The target is the cell shape determination protein CcmA from Silvanigrellales.

Target sequence: MPFSLLGSQTFFQGKVILKGEARLAGHIEGTIISEDVLIIEESALIKGEIHGIVVEVSGVFEGNLHAAELLRLTPTARVEGDIAAYKLVVEEGAKLLGKLSSLDPPRHLKDDITLTVVS

Starting nanobody, numbered sequentially along the chain: QWQLVESGGGLVQAGGSLRLSCTASGFTISDYVTGWYRQTAGNEREWVAFIGRRGTTIYADSVKGRFTISRDNAKNTVYLQMNSLKPEDTAVYYCAARDVRGILEGDGYRYWGQGTPVTVSS

Predicted complex (target, then binder):
Amino acid sequence: MPFSLLGSQTFFQGKVILKGEARLAGHIEGTIISEDVLIIEESALIKGEIHGIVVEVSGVFEGNLHAAELLRLTPTARVEGDIAAYKLVVEEGAKLLGKLSSLDPPRHLKDDITLTVVS
Amino acid sequence: QWQLVESGGGLVQAGGSLRLSCTASGFTISDYVTGWYRQTAGNEREWVAFIGRRGTTIYADSVKGRFTISRDNAKNTVYLQMNSLKPEDTAVYYCAARDVRGILEGDGYRYWGQGTPVTVSS
């Protein structure tokens, strides 16, 4: 992870490429590209864009979020903006405001993306 | 050719255990975010568990505490250990590996296995 859990005092602005698994707890504005599992902790405030594979959100996100496999919003999550995910899991208590889009697989695959919103 | 092959499915009594295997050929499975989905007749695929490239695991609430995902890099294989099985765990289980290539360009590519059926009887 690029920052410590004292990250509630941390502010970063720019583009972050996370090659491995990461847990983010601070304030980030800009673009986050995650090539693995990304955990956005309860204390985090993220504004801008997230492009990831498996993303779990417990904190605050504003902007555009693309999760190629799974976006999971835990009960403390507060998400506003445009979301694209293959599977979206919204746990009771999470808040989601904005536009949802499906991420479809190529046509030669048997499976279709399913978005289920429960708030 | 690049593929994922699941094995280990079968018939088991409630309370029993099974271990599913997903072996990759043509690529190194630890370079991918890998996981399991399951599907019952007439329904959409349901996420079960994922393992990150460095070993972080995430589980659906319905299986947490009963299922364990793991990886053996030497065998190029991901496992799903399923304990305390219930009739509602009956499904075809699919392995998936998600390629990180093209993530900046939008949707990436996903490899699927052919599925392995699991039946849990009362």

All structures and binding outcomes here come from a model, and none has been measured.

According to the prediction, V33→I with I58→L makes the binder better at holding the target. In CDR1, the larger isoleucine keeps its contacts with target D36 and I53 and also reaches V54. In CDR2, L58 only brushes the surface where I58 rested on target V37. The extra hydrophobic contact at 33 is the likelier explanation, though the substitutions aren't tested separately. This mutant becomes the parent sequence.

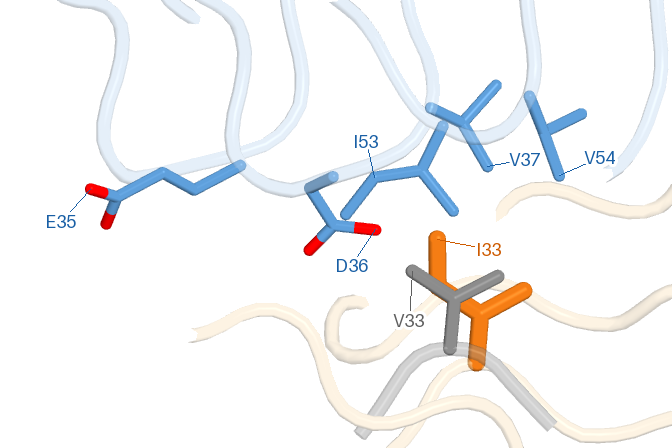
V33→I near target D36, I53 and V54, with the old side chain gray, the new one orange and target residues blue. These views use one predicted model apiece and draw its polar contacts as dashes; the text goes by what most predictions agree on, which may be fewer bonds.

Introducing I33→T into the binder sharply decreases its predicted affinity. The model can't place this mutant reliably, so there are no new contacts to read. My guess is that a small polar side chain is a poor partner for target I53 and V54. The parent sequence stays.

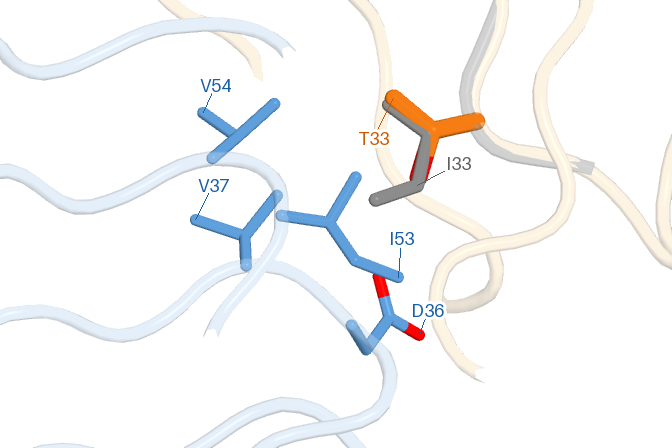
I33→T overlaid on the parent pose, near target D36, I53 and V54.

The model says F50→N leaves the interface about as strong as before. The CDR2 ring lies against target V54, E69 and L70, whereas asparagine only grazes V54 and L70. You might expect that loss to hurt, and the contacts don't explain why it doesn't. F50 is retained.

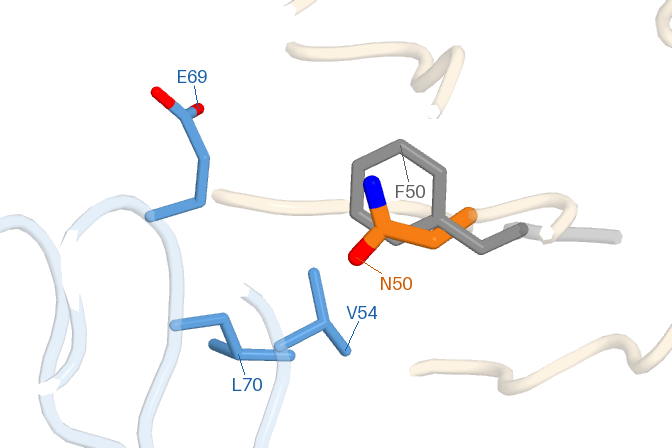
F50→N beside target V54, E69 and L70.

Honestly, the mutant with I33→W, R54→H and V100→L looks like a big step backward in the prediction. No dependable binding arrangement emerges. Tryptophan may be too bulky for isoleucine's spot against target D36, I53 and V54, but either of the other substitutions could contribute. All three are dropped.

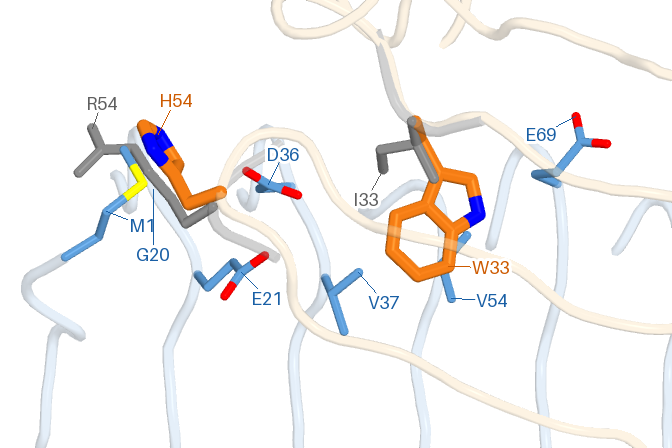
I33→W and R54→H overlaid on the parent pose, near target E21, D36 and V54.

Combining G52→T, R53→G and Y59→F is predicted to loosen the binder's hold. Binder R53 forms a salt bridge with target D36 and hydrogen bonds to the backbone of K19 and E35, all of which glycine gives up. T52 gains a hydrogen bond to target D36 and F59 keeps the backbone bond to target R72, but the binder shifts and its residues 54 and 55 let go of target E21. I suspect the missing arginine most. The parent sequence stands.

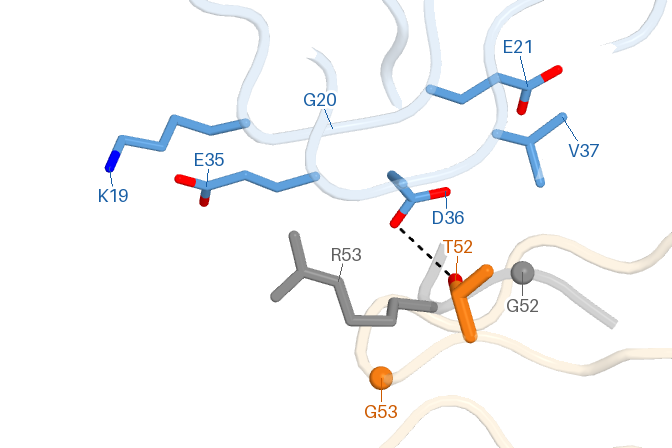
R53→G and G52→T near target K19, E21, E35 and D36.

Introducing R54→H and L58→Y decreases the computed affinity. Y58 settles against target V37, I39, V54 and E56, but the binder moves, and H54 bonds to target D36 instead of E21. The added packing may not make up for disturbing the loop's grip on that glutamate. Neither substitution is kept.

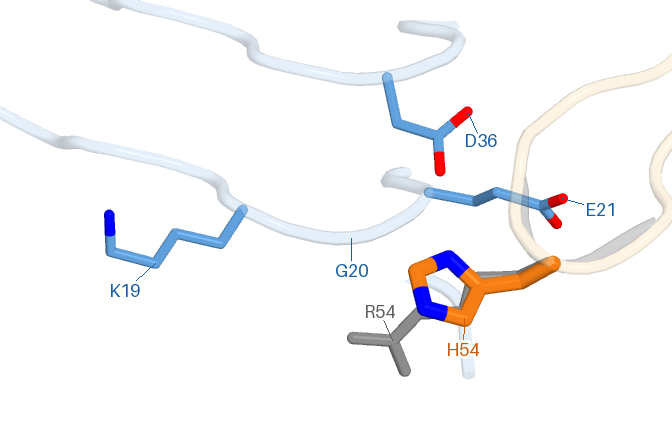
R54→H near target E21 and D36, with the old binder overlaid on the new pose.

The model says R54→Y with V100→R neither strengthens nor weakens the interface. Y54 keeps the backbone bond to target E21 and adds packing against P2 and G20. In CDR3, R100 trades valine's packing on target E35 and I53 for a salt bridge to E35. A gain and a loss may be cancelling, and the parent sequence is unchanged.

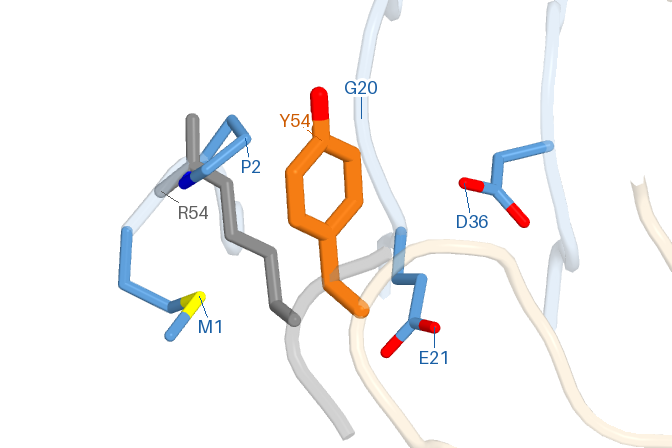
R54→Y beside target P2, G20 and E21.

The R54→F mutant looks like an improvement in the model. Phenylalanine preserves the backbone bond to target E21 and lays its ring against P2 and G20, a sensible fit since proline and glycine offer good surfaces for an aromatic face. Tyrosine makes the same contacts, which hints that V100→R offsets a benefit in the previous mutant. F54 joins the parent sequence.

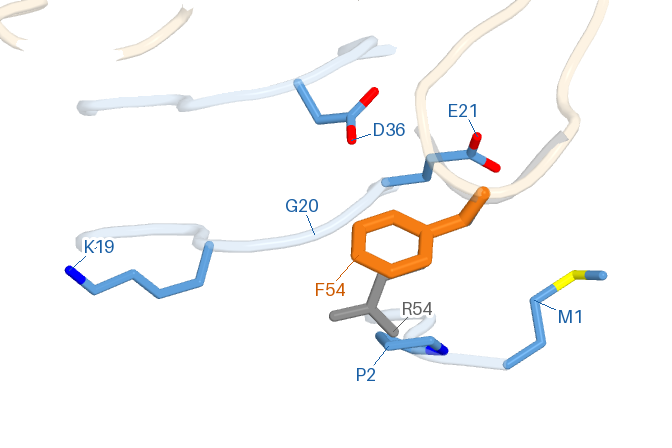
R54→F beside target P2, G20 and E21.

According to the prediction, T34→M, Y59→D and I103→P together improve the binder's hold. D59 makes a backbone hydrogen bond to target R72, and its negative charge may suit that arginine. Binder position 34 has no stable target contact either way, while P103 gives up most of isoleucine's contact with target G52 and I53. The contacts don't really explain the gain, so loop shape or internal packing may matter. All three carry forward.

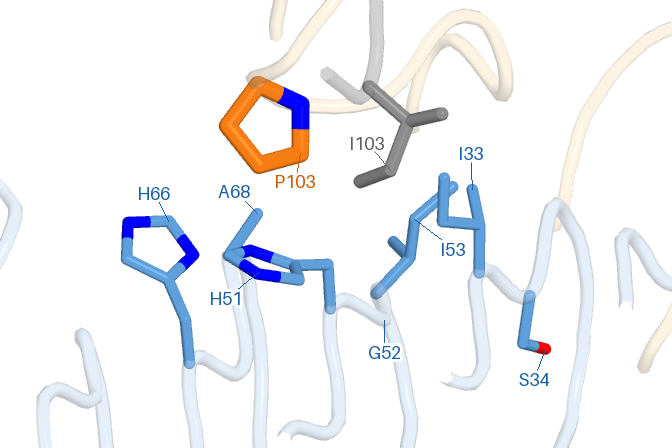
I103→P near target H51, G52 and I53.

Introducing F54→R and T56→S greatly decreases the expected affinity. Arginine loses the contact with target P2, undoing an earlier gain. Serine keeps threonine's hydrogen bonds to target E21 but, lacking the methyl group, loses its packing against E21, V37 and I39. The binder also shifts, breaking the bond between its Y37 and target E69. Both substitutions are discarded.

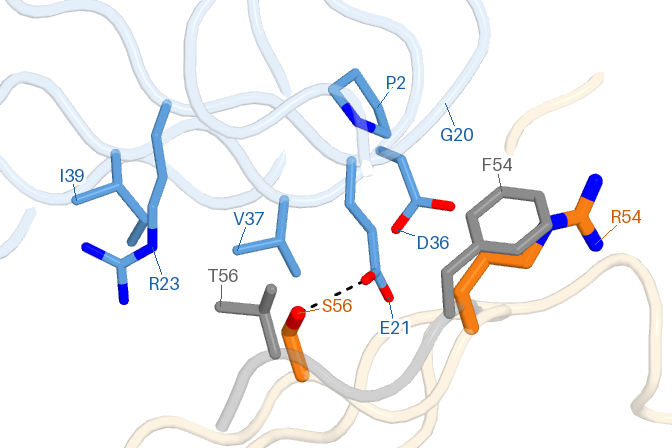
F54→R and T56→S near target P2, E21, V37 and I39.

The model says F54→V, T56→E and P103→Y weaken the interface badly. Binder E56 gains a salt bridge to target R23 but puts a negative charge beside E21, where threonine supplied a side-chain hydrogen bond. Binder V54 touches target M1 instead of P2. Y103 adds packing and hydrogen bonds around target G52 and H66, apparently too little to offset the likely repulsion and the lost ring at 54. None is kept.

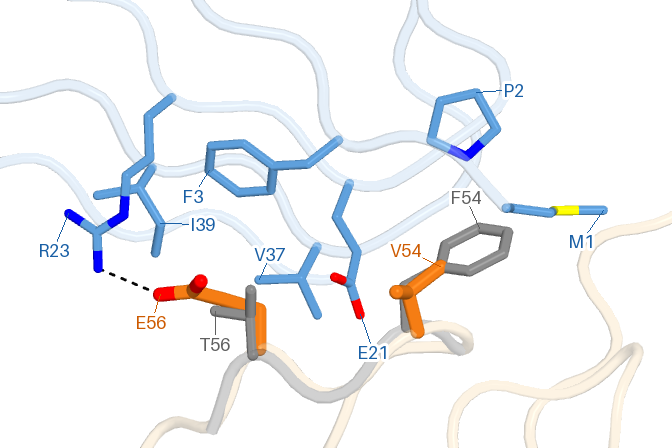
T56→E and F54→V near target M1, P2, E21 and R23.

Honestly, the F50→M, G52→K and P103→T mutant looks like a major setback, with no trustworthy complex predicted. Binder G52 sits close to target E21, D36 and V37, so lysine may not fit despite the attractive charges nearby. With three substitutions at once, that is only a guess. The parent sequence stays.

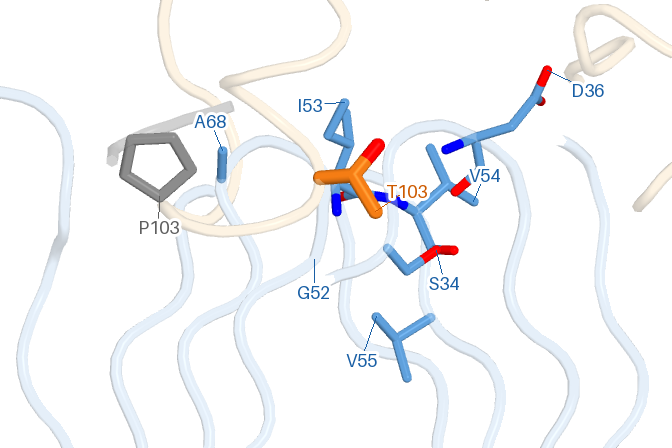
P103→T overlaid on the parent pose, near target G52 and I53.

By the prediction, V100→F, R101→V and R110→H make the binder worse at holding the target. All lie in CDR3. F100 still touches target E35 but loses I53, and V101 loses a glancing contact with that same isoleucine. H110 swaps the salt bridge to target E69 for a hydrogen bond and leaves Y86 for P106 and R107. These new contacts toward the target's tail seem a poor trade, and the mutant is dropped.

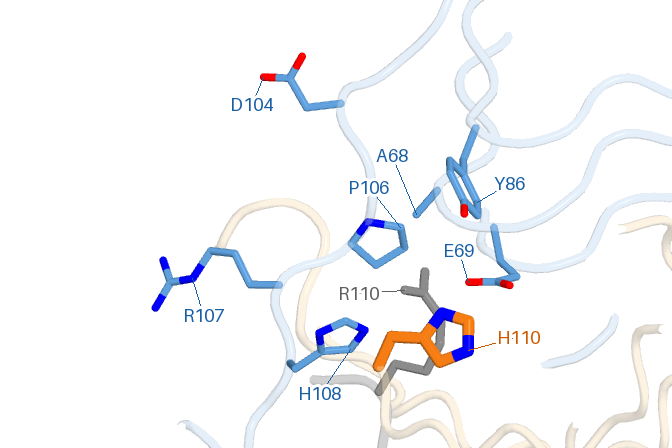
R110→H near target E69, Y86, P106 and R107.

Introducing E105→T leaves the modelled affinity essentially unchanged. That fits a CDR3 position where neither side chain engages the target consistently. The parent sequence keeps E105.

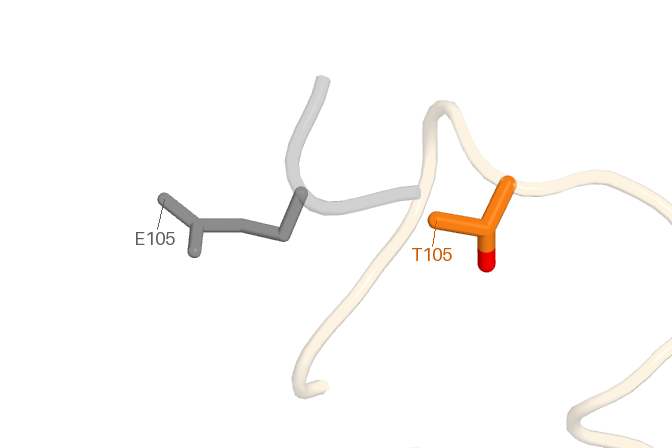
E105→T with the old binder overlaid on the new pose and no target residue near enough to draw.

The model says I33→V with T56→S weakens the interface. Each substitution removes a single carbon: V33 loses target I53 and V54, and S56 loses target V37 and I39 while still hydrogen bonding to E21. Thinner hydrophobic packing is the natural reading, although binder R53 also loses its backbone bond to target E21. Neither is adopted.

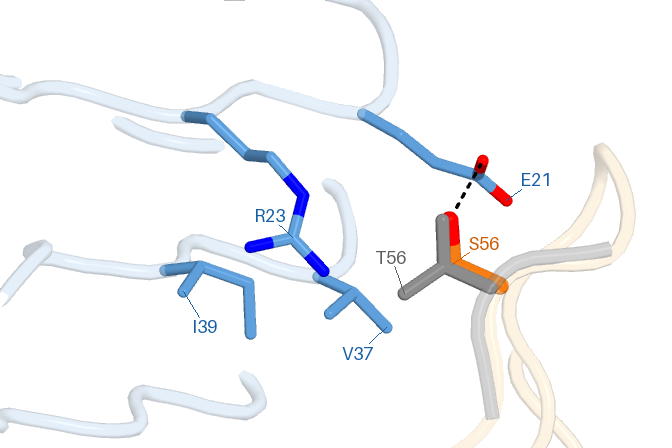
T56→S beside target E21, V37 and I39.

The G52→A and R98→G mutant looks like a large step backward in the model, which finds no convincing way to dock it. Removing binder R98 takes away a salt bridge to target E69 and packing against I53, while alanine could crowd CDR2 near target D36. Either could be responsible, and the parent sequence stands.

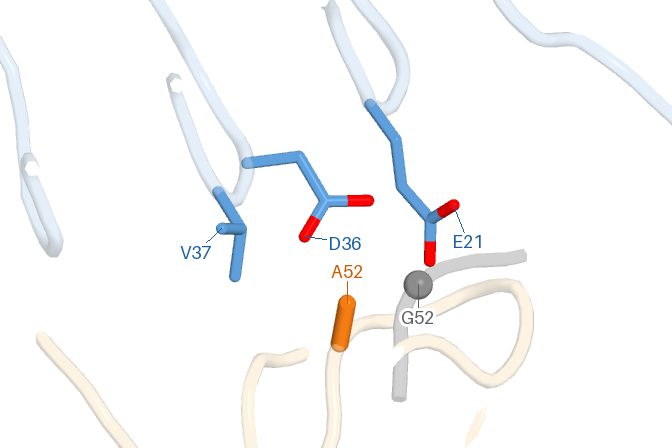
G52→A near target E21, D36 and V37.

According to the prediction, L58→R makes the binder much worse at holding the target. Arginine keeps leucine's contacts with target I39 and E56 and even forms a salt bridge to E56, but it lands near target R23 and R72. The binder shifts, and its R53 and F54 lose their backbone bonds to target E21. Repulsion probably outweighs the new ion pair, so check all the neighbors before adding a charge. L58 stays.

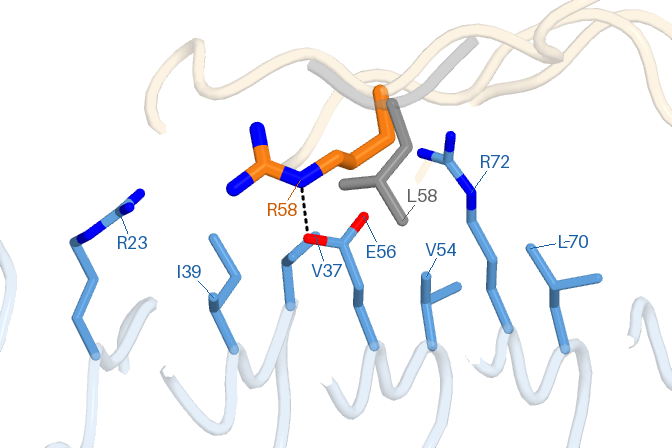
L58→R among target R23, I39, E56 and R72.

Introducing G52→P, R53→T and F54→E drastically decreases the predicted affinity and leaves the binder's placement uncertain. The salt bridge to target D36 and the ring against P2 are no longer available. Proline may also distort CDR2, and E54 may repel target E21, but these effects can't be separated. The mutant is not kept.

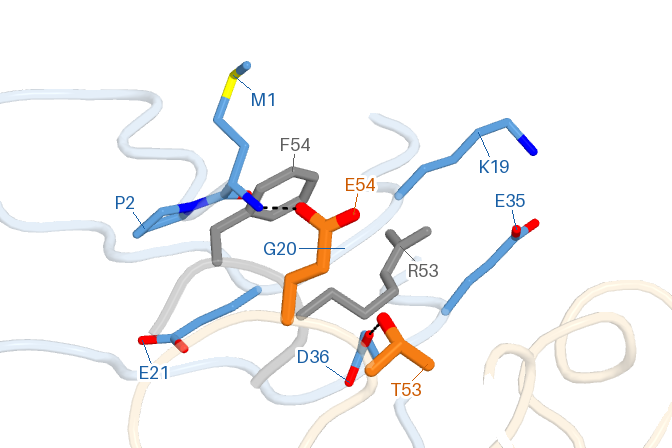
R53→T and F54→E near target P2, K19, E21, E35 and D36.

The best design overall carries V33→I, T34→M, R54→F, I58→L, Y59→D and I103→P. It is predicted to bind far better than the starting nanobody, with moderate confidence in the modelled interface.

Final sequence: QWQLVESGGGLVQAGGSLRLSCTASGFTISDYIMGWYRQTAGNEREWVAFIGRFGTTLDADSVKGRFTISRDNAKNTVYLQMNSLKPEDTAVYYCAARDVRGPLEGDGYRYWGQGTPVTVSS

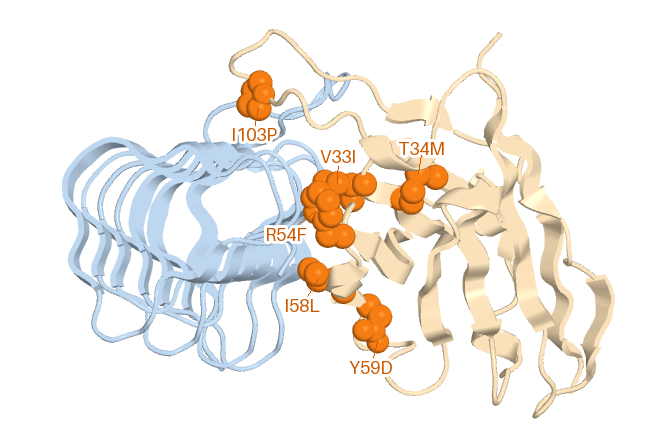
The final complex, with the target pale blue, the binder pale orange and side chains that differ from the start as orange spheres.

For this target, the predictions favor a CDR2 whose backbone, at binder positions 53 to 56, hydrogen bonds to target E21. They favor arginine at 53 for target D36, phenylalanine at 54 for target P2, and threonine at 56, which both bonds to target E21 and covers V37 and I39. Binder position 33 does best with a medium hydrophobic side chain, isoleucine, against target I53 and V54, and 58 suits an uncharged one such as leucine.

The favored designs also keep binder R98 and R110 paired with target E69 and binder V100 against target I53, though those positions are only changed alongside others. Binder framework residues Y37, E44, R45 and W47 make contacts too but are untested, while positions 50 and 105 each tolerate the one substitution tried there on its own.

The predictions argue against threonine at binder position 33 and arginine at 58. Less certainly, because the evidence comes from combined substitutions, they disfavor serine or glutamate at 56, tryptophan at 33 and replacing glycine at 52. Be wary of any new contact that comes at the price of pulling CDR2 off target E21.